# Substitutions in a minibinder against a glyoxalase

The target is a glyoxalase from Rhodobacterales, possibly one domain of the full protein. Its site is a surface of β-strands bordered by loops and a helical segment.

Target sequence: MLIAATKYSDCEAALTFLRDVLGLSEHNVFRGEAGAIQHAQLRLGTGIFMFGPDTQQGDFGQFMISPADTGGRATVSLYAVMADVSGCFARVRDAGTEILLPLTAQDHGGSAFTCRDPGGHVWTVGDYDPQS

Starting minibinder, 71 residues: SKERERQFHALFIQQYAFPGGHAKDIQDENGLLDEAAARAQFKKNGLSFDEFLAMQRSLFELIVEAERAAS

This is the structural model for those sequences.
């Protein structure tokens, strides 16, 4: 089991996109007394994706940077396995999301597309499950 | 175990839960959660430690369940 974790400058935008546009399930959202997101946990199948504000300065935070601060390139991407890739693509397109690679049929069957989320992280959504 | 859970919470606060999560401020000499110190840090930063613990116990349980299923 892997759990991915990253940072966003706008956690509300990230939560809205990942939950409502990509379709990840909300597990927990931890907010401070002023209502600002301090940590969020989303699920897709058995996978967990976590994030928090990029302004956190704990012992670990000094090693983390968002793509916006690196000139827009990411060093890791995420592959999300979903049954309804075309439905997800329609939501992603209708939200005005940056499409990096359009929805296309894959050589080994199925379909996939690639987009950039509000924080500049790269997501590929596909219906090919390499464990099947 | 209780010790694994305390360590999980201490590392998690250090890495993901709030600004200023430093080991010296929330962990004992063995790297386990110092609950009194962590509670003081959460209060100082306008955060509910009890809400954090409730959230983290559900995540910790998911991790433990996944480990059991994989063994």
């Amino acid at each position: 089991m892997l759990i991915a974790a990253t940072k966003y400058s706008d956690c509300e935008a990230a939560l809205t996109f990942l939950r409502d546009v990509l379709g990840l399930s909300e597990h927990n959202v931890f907010r401070g007394e002023a209502g600002a997101i301090q940590h969020a946990q989303l699920r897709l199948g058995t996978g967990i994706f976590m994030f928090g504000p990029d302004t956190q300065q704990g012992d670990f935070g000094q090693f983390m940077i968002s793509p916006a601060d690196t000139g827009g390139r990411a060093t890791v991407s995420l592959y999300a396995v979903m049954a309804d890739v075309s439905g997800c693509f329609a939501r992603v397109r209708d939200a005005g999301t940056e499409i990096l690679l359009p929805l296309t049929a894959q050589d080994h069957g199925g379909s996939a597309f690639t987009c950039r989320d509000p924080g500049g992280h790269v997501w590929t959504v596909g219906d090919y499950d390499p464990q099947s | 175990s209780k010790e694994r859970e305390r360590q999980f919470h201490a590392l998690f606060i250090q890495q993901y839960a709030f600004p200023g999560g430093h080991a010296k401020d929330i962990q004992d000499e063995n790297g386990l959660l110092d609950e009194a110190a962590a509670r003081a840090q959460f209060k100082k930063n306008g955060l509910s430690f009890d809400e954090f613990l409730a959230m983290q116990r559900s995540l910790f349980e998911l991790i433990v369940e996944a480990e059991r299923a994989a063994s």

All structures and binding effects here are computed predictions, with nothing measured. Each design is made from the template, the best design so far, and compared with it. Target residues are identified as such; all others are the binder's.

## Around target Phe30 and the flanking loops

Design 1 is F42M+L47F+F52D. All three original residues lie against target Phe30, and Leu47 also meets target Gln38. Checked in silico, it looks like a large downgrade. No reliable pose emerges. A carboxylate at 52 plausibly disrupts the hydrophobic cover over the target ring, though the other substitutions may contribute.

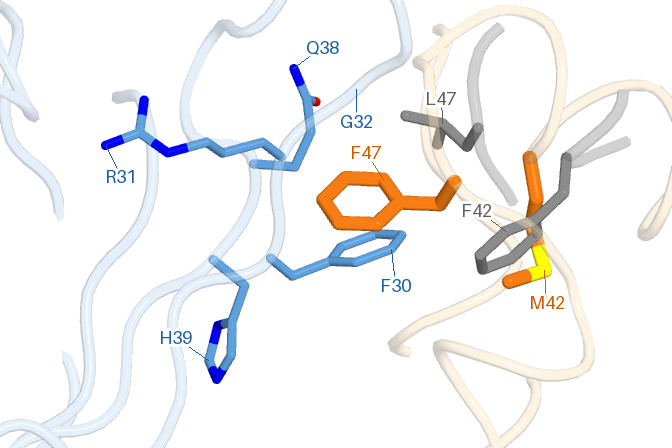
L47F and F42M laid onto the template's pose near target Phe30 and Gln38, with old side chains gray, new ones orange and target residues blue. In every panel, a dashed line is a polar contact in that particular model; the text goes by what most predictions agree on, which may be fewer bonds.

Design 2 is A17L+S58E. Ala17 grazes target Phe30, Gln38 and Gln56, while Ser58 hydrogen-bonds to target His27. With this pair, predicted binding holds steady, and the template stays. Leu17 packs against target Phe30 and Gln38, and Glu58 bonds to target Asn28 instead, for no evident net benefit.

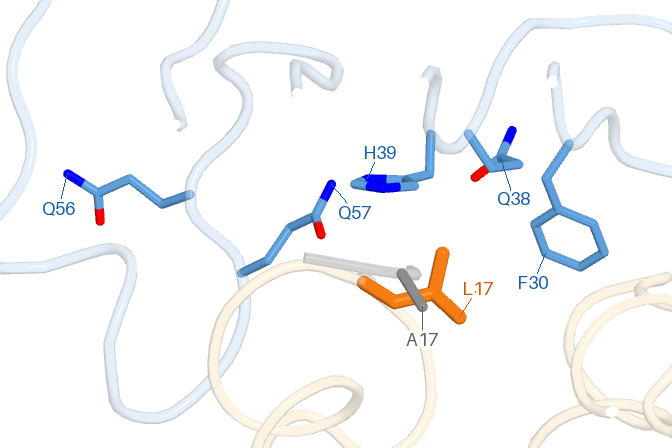
A17L beside target Phe30, Gln38 and Gln56.

Design 3, F42S+S58M, replaces the ring resting on target Phe30 and the hydroxyl bonded to target His27. The variant is modelled as a severely compromised binder. Its placement is uncertain, but losing both aromatic packing and a hydrogen bond could account for the drop.

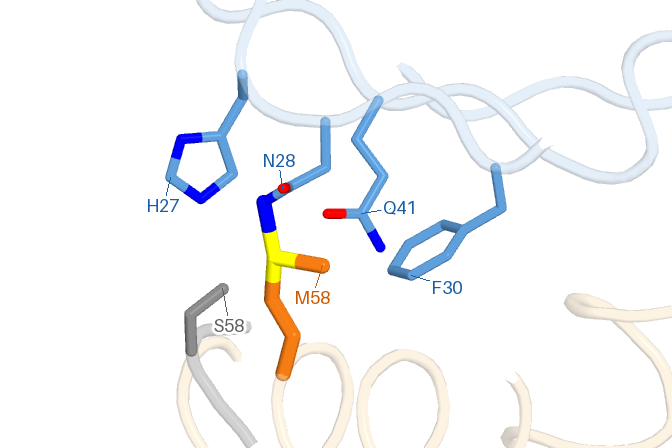
S58M near target His27 and Asn28.

Design 4 is F18H+A23V+G46V. Phe18 skims target Gln38 and Gln56, while the backbones of Ala23 and Gly46 bond to target Asp59 and Glu33, respectively. In silico, this looks like a downgrade. There is no dependable pose to inspect; β-branched valines may distort the loops that present those backbone groups.

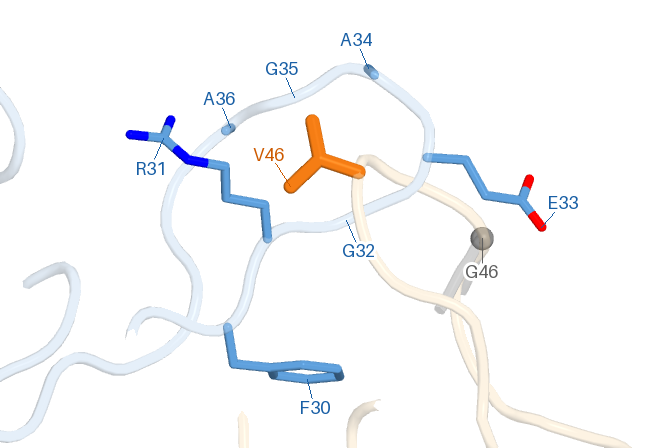
G46V laid onto the template's pose beside target Gly32 and Glu33.

Design 5 is G46A+A66G. Gly46 pairs backbone to backbone with target Glu33, and Ala66 touches target Met1. With these substitutions, predicted binding weakens sharply. No pose is trustworthy. Position 46 may need a conformation suited to glycine, while glycine at 66 may fray helix 3.

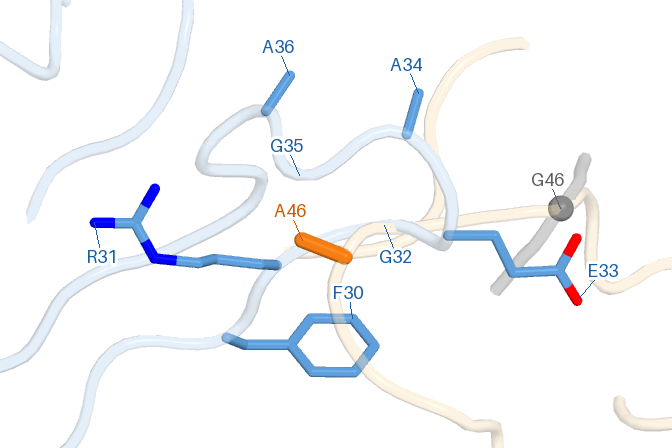
G46A laid onto the template's pose near target Gly32, Glu33 and Ala34.

Design 6 is Y16D+G21S+L62Q. Tyr16 contacts target Ala5, His39, Met50 and Phe60, with a backbone bond to target Gln56. Gly21 bonds to the backbone of target Asp59, and Leu62 leans on target His27 and Arg43. The variant computes as a compromised binder. It has no convincing pose, perhaps because polar replacements cover these surfaces poorly.

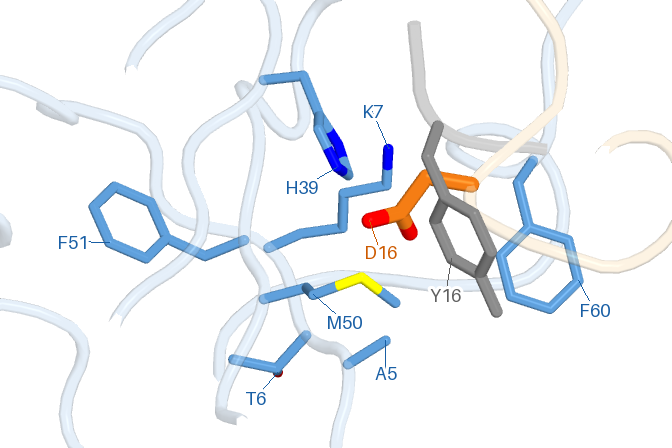
Y16D among target Ala5, His39, Met50 and Phe60.

## The binder's framework and the target's strands

Design 7, L32Q+L53V, changes a loop residue and a helix 3 residue, neither in steady contact with the target. Checked in silico, it looks like an upgrade and becomes the template.

Neither new residue makes steady contact either, but helix 1 engages differently. Gln15 gains a hydrogen bond to target His39 and packing against target Met50, and Phe18 reaches target Ala5. Phe12 leaves target Met50, and Gln14 leaves target Asp59. The effect is presumably indirect, through how the binder's helices sit, and cannot be assigned to either substitution.

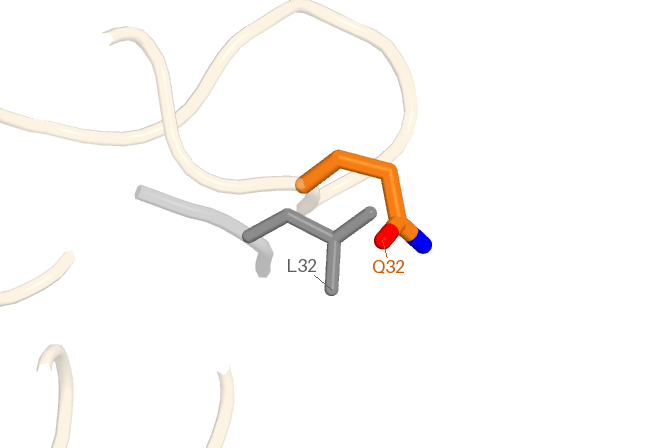
L32Q, with no target residue near enough to draw.

Design 8 is L47V+L59M+I63A. Leu47 contacts target Phe30 and Gln38, Leu59 contacts target Gln41 and Ile48, and Ile63 meets target Ile3. With all three changed, predicted binding falls steeply. The pose is unresolved. Since every replacement is still nonpolar, size and shape probably matter here.

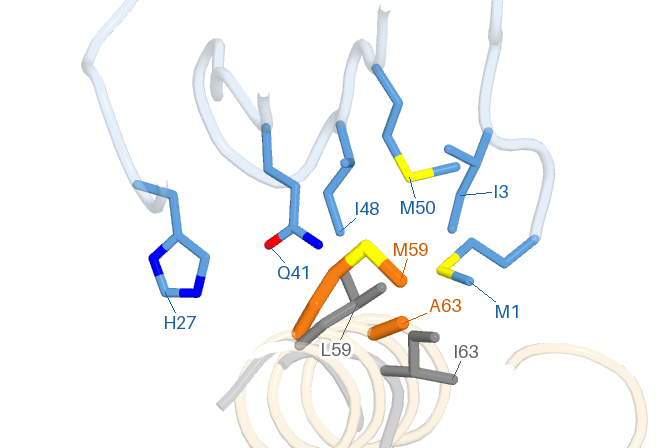
L59M and I63A facing target Ile3, Gln41 and Ile48.

Design 9 is F18L+S48A+S58Q. Phe18 now nestles among target Ala5, Lys7, His39 and Phe51. Ser48 grazes target Phe30, and Ser58 bonds to target His27. The variant behaves as a weaker binder in the model. Leu18 keeps a backbone bond to target Lys7 but packs only against target Phe60, while Gln58 switches to target Asn28. Leucine may be unable to fill the ring's space.

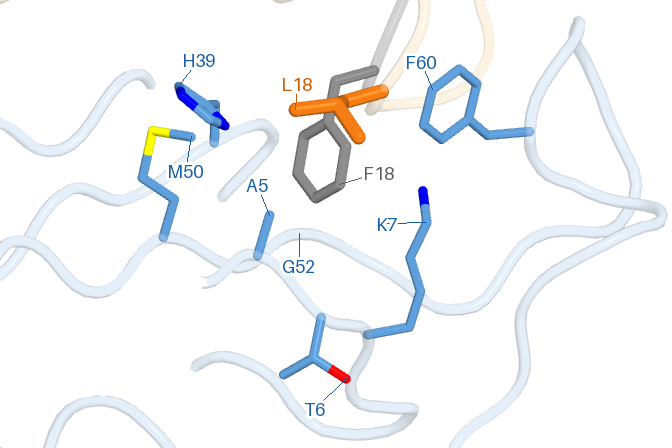
F18L near target Ala5, Lys7, His39 and Phe60.

Design 10 is Q15V+S48G+F52Y. Gln15 engages target His39 and Met50; Phe52 rests on target Phe30, which Ser48 only brushes. In silico it looks like a wash, so the template stays. Val15 packs against target His39 without the hydrogen bond, and Tyr52 retains target Phe30. Phe18 trades target Lys7 and His39 for target Thr6. Keeping a ring at 52 may help this set pass without penalty.

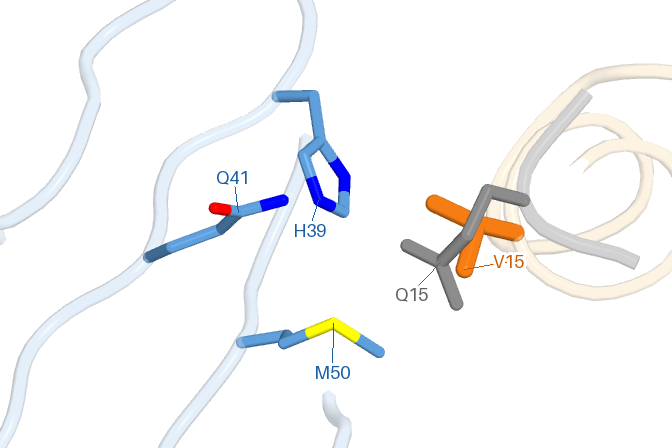
Q15V beside target His39, Gln41 and Met50.

## Helix 3 and its neighbors

Design 11 is F42L+L62Y. Phe42 touches target Phe30, and Leu62 lies across target His27, Arg43 and Ile48. With this pair, predicted binding weakens greatly. Tyr62 keeps those partners and bonds to the backbone of target Gly45, but Leu42 has no steady contact. The pose shifts, taking Gln15 off target His39 and Met50 and Phe18 off target Ala5. Phe42 may help set the binder's orientation.

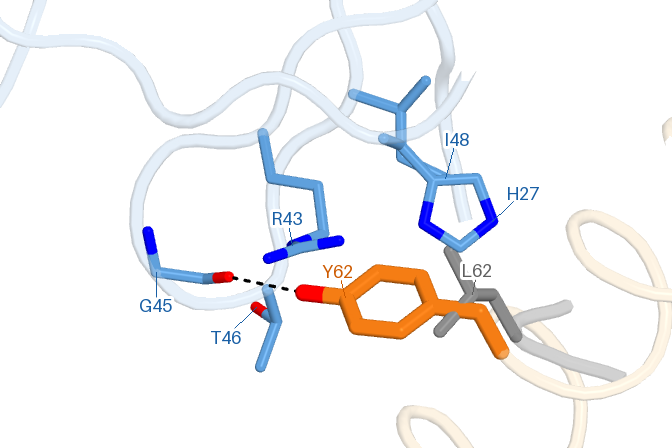
L62Y near target His27, Arg43, Gly45 and Ile48.

Design 12 is P19M+E51K+L62Y. The Pro19 backbone bonds to target Gln56, Glu51 lies against target Phe30, and Leu62 sits as before. The variant is modelled as an improved binder and becomes the template.

Met19 gives up that bond and packs against target Phe30 and Gln38, plausibly adding useful hydrophobic cover. Lys51 retains target Phe30, Tyr62 again bonds to target Gly45, and His22 loses its packing against target Asp59. Tyrosine is evidently tolerated, which points to F42L as the likelier problem in design 11.

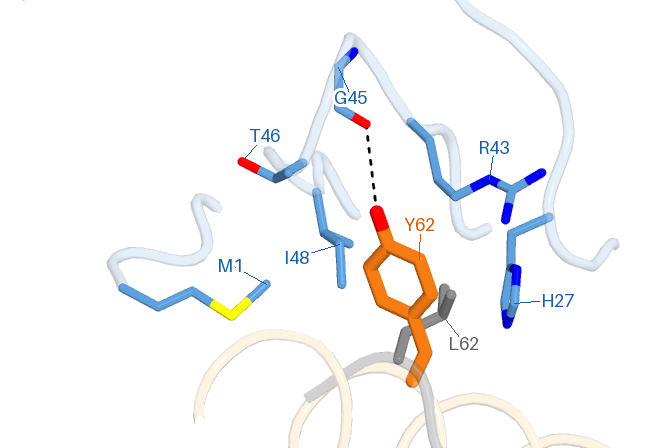
L62Y with target Met1, His27, Arg43 and Gly45.

Design 13 is A23T+A66T. Ala23 bonds through its backbone to target Asp59, and Ala66 touches target Met1. Checked in silico, the pair looks neutral and is not kept. Thr23 adds a side-chain bond to target Asp59, and Thr66 also reaches target Thr46. These contacts may only repay the cost of taking hydroxyls out of water.

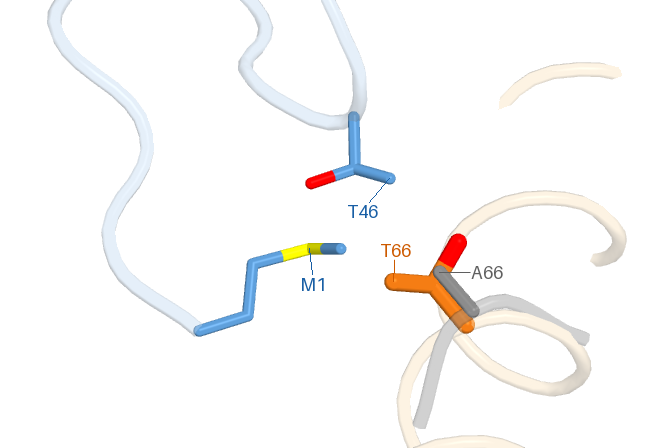
A66T beside target Met1 and Thr46.

Design 14 is Q56F+E67L. The binder's Gln56 hydrogen-bonds to target Gln41, while Glu67 hardly reaches target Met1. With these substitutions, predicted binding weakens. Phe56 drops that bond and settles against target His39, which loses its bond from Gln15. The ring seems to displace polar interactions without making up for them.

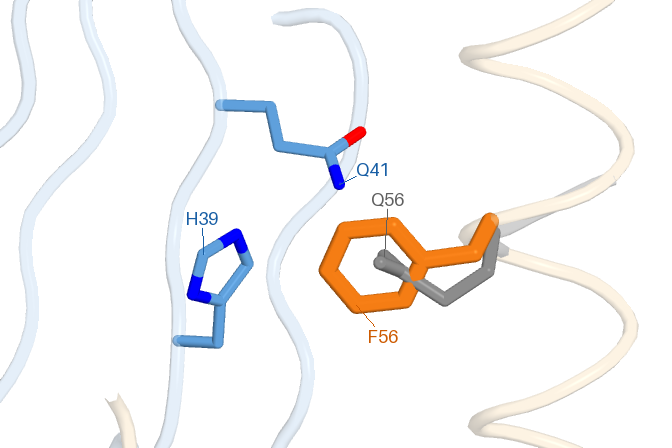
Q56F facing target His39 and Gln41.

Design 15 is Q14N+L47V+F52M. Gln14 skims target Phe60; Leu47 and Phe52 both contact target Phe30, with Leu47 extending to target Gln38. The variant computes as a compromised binder. Val47 and Met52 still touch target Phe30, but contact with target Gln38 is gone, as is the bond from Gly46 to target Glu33. The shorter, β-branched valine may unsettle this loop.

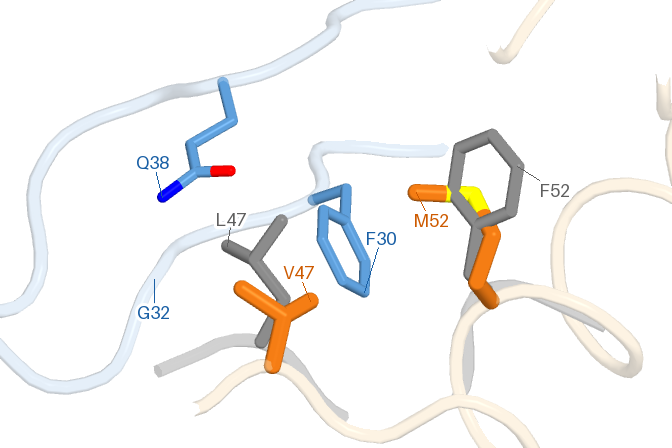
L47V and F52M around target Phe30, Gly32 and Gln38.

Design 16 is K51E+M55S+Y62L. Lys51 touches target Phe30, Met55 spreads over target Asn28, Phe30, His39 and Gln41, and Tyr62 supplements its packing with the bond to target Gly45. In silico this looks like an upgrade, and it becomes the template.

Ser55 hydrogen-bonds to target Asn28 and Gln41, and Leu59 gains target Met50. The restored Glu51 and Leu62 keep the same packing partners, though the tyrosine's bond is lost. A small hydroxyl may suit the two target amides, but its effect is not separated from the reversions.

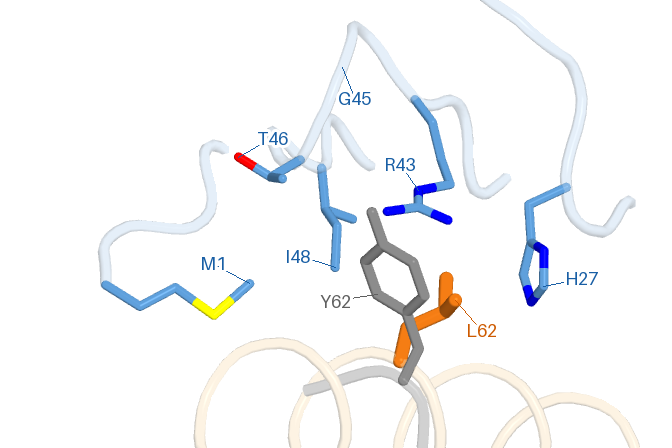
Y62L among target His27, Arg43, Gly45 and Ile48.

## Around target Gln38 and Gln41

Design 17 is L47K+I63V+A66L. Leu47 covers target Phe30 and Gln38, Ile63 meets target Ile3, and Ala66 meets target Met1. With this set, predicted binding declines. Lys47 keeps its packing and adds a bond to target Gln38, and Leu66 extends to target Thr46 and Ile48. However, Val63 leaves target Ile3 for target Met1, and Gly46 again loses target Glu33. Those losses probably outweigh the additions.

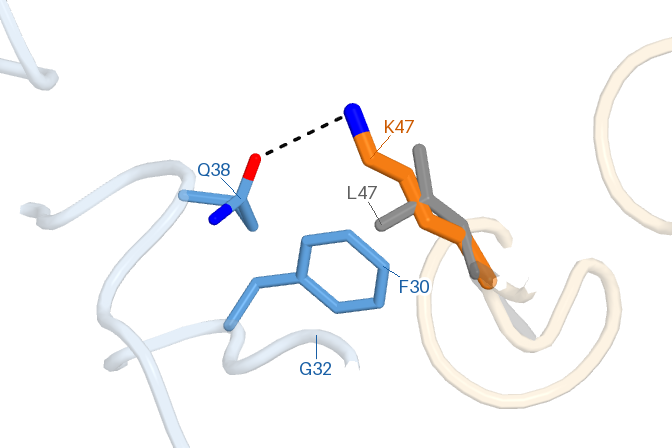
L47K beside target Phe30, Gly32 and Gln38.

Design 18 is A17W+M19L. Ala17 now sits against target Asp59 and Phe60, and Met19 against target Phe30 and Gln38. The variant behaves as a poorer binder in the model. Trp17 keeps the same partners, but Leu19 misses target Phe30. Gly21 loses its backbone bond to target Asp59, and Leu59 leaves target Met50. Extra bulk at 17, shorter reach at 19, or both could be responsible.

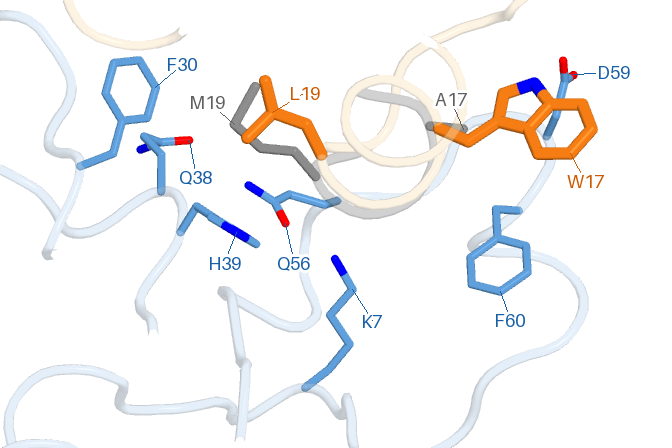
M19L and A17W near target Phe30, Gln38, Asp59 and Phe60.

Design 19 is S55M+Q56M. Ser55 bonds to target Asn28 and Gln41, while the binder's Gln56 now only grazes target His39 and Gln41. Checked in silico, it looks like a wash, and the template stays. Met55 resumes packing across target Asn28, Phe30, His39 and Gln41, while Met56 makes little contact. Packing can apparently stand in for the hydrogen bonds, which cautions against crediting serine alone for design 16.

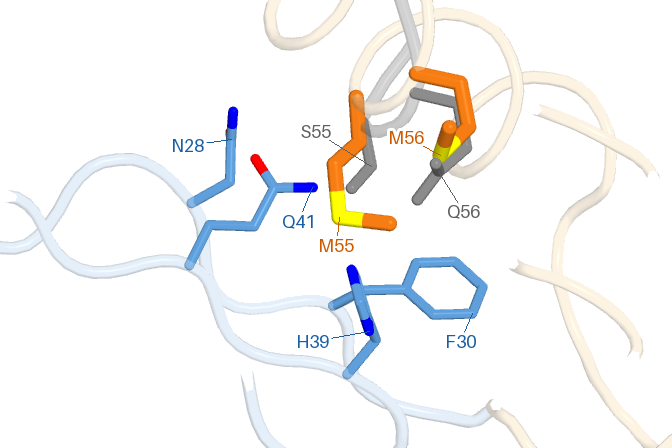
S55M and Q56M facing target Asn28, Phe30, His39 and Gln41.

## The whole interface

Design 16 is the best overall and carries P19M+L32Q+L53V+M55S relative to the start. It is predicted to bind far better than the starting minibinder, and its interface is modelled with confidence.

Final sequence: SKERERQFHALFIQQYAFMGGHAKDIQDENGQLDEAAARAQFKKNGLSFDEFVASQRSLFELIVEAERAAS

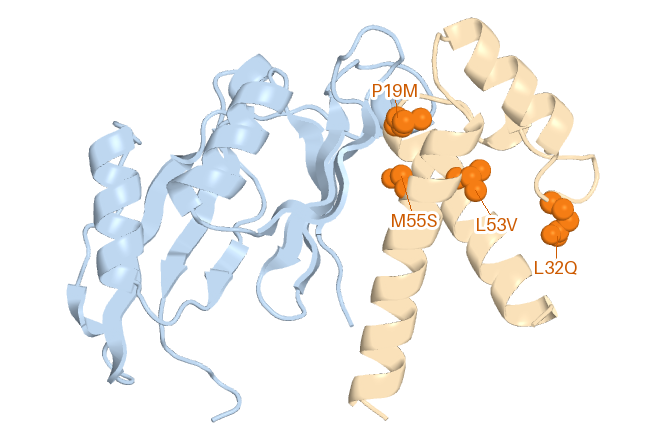
The final complex, with the target pale blue, the binder pale orange and side chains that differ from the start as orange spheres.

The predictions favor hydrophobic cover around target Phe30: a long, flexible Met19, leucine at 47 and an aromatic ring at 52, with either charge tolerated at 51. Across the strands, they favor Phe18 beside target Ala5, Lys7 and Phe51, and full-sized nonpolar residues at 59 and 63 toward target Ile48 and Ile3. Position 62 accepts leucine or tyrosine, and position 55 can face target Asn28 and Gln41 with either a hydrogen-bonding serine or a packing methionine. In the loops, Gly21, Ala23 and Gly46 supply backbone bonds to target Asp59 and Glu33.

Because the substitutions come in groups, advice on any one position remains an inference. The predictions argue against replacing Gly46, shrinking Leu47 or Ile63, crowding position 56 with a ring, or removing the rings at 18 and 52. They also favor keeping Phe42, although it is not among the final contacts, along with the noncontacting pair Gln32 and Val53. Added contacts tend not to help when they come at the expense of the loops' backbone bonds or the packing around target Phe30.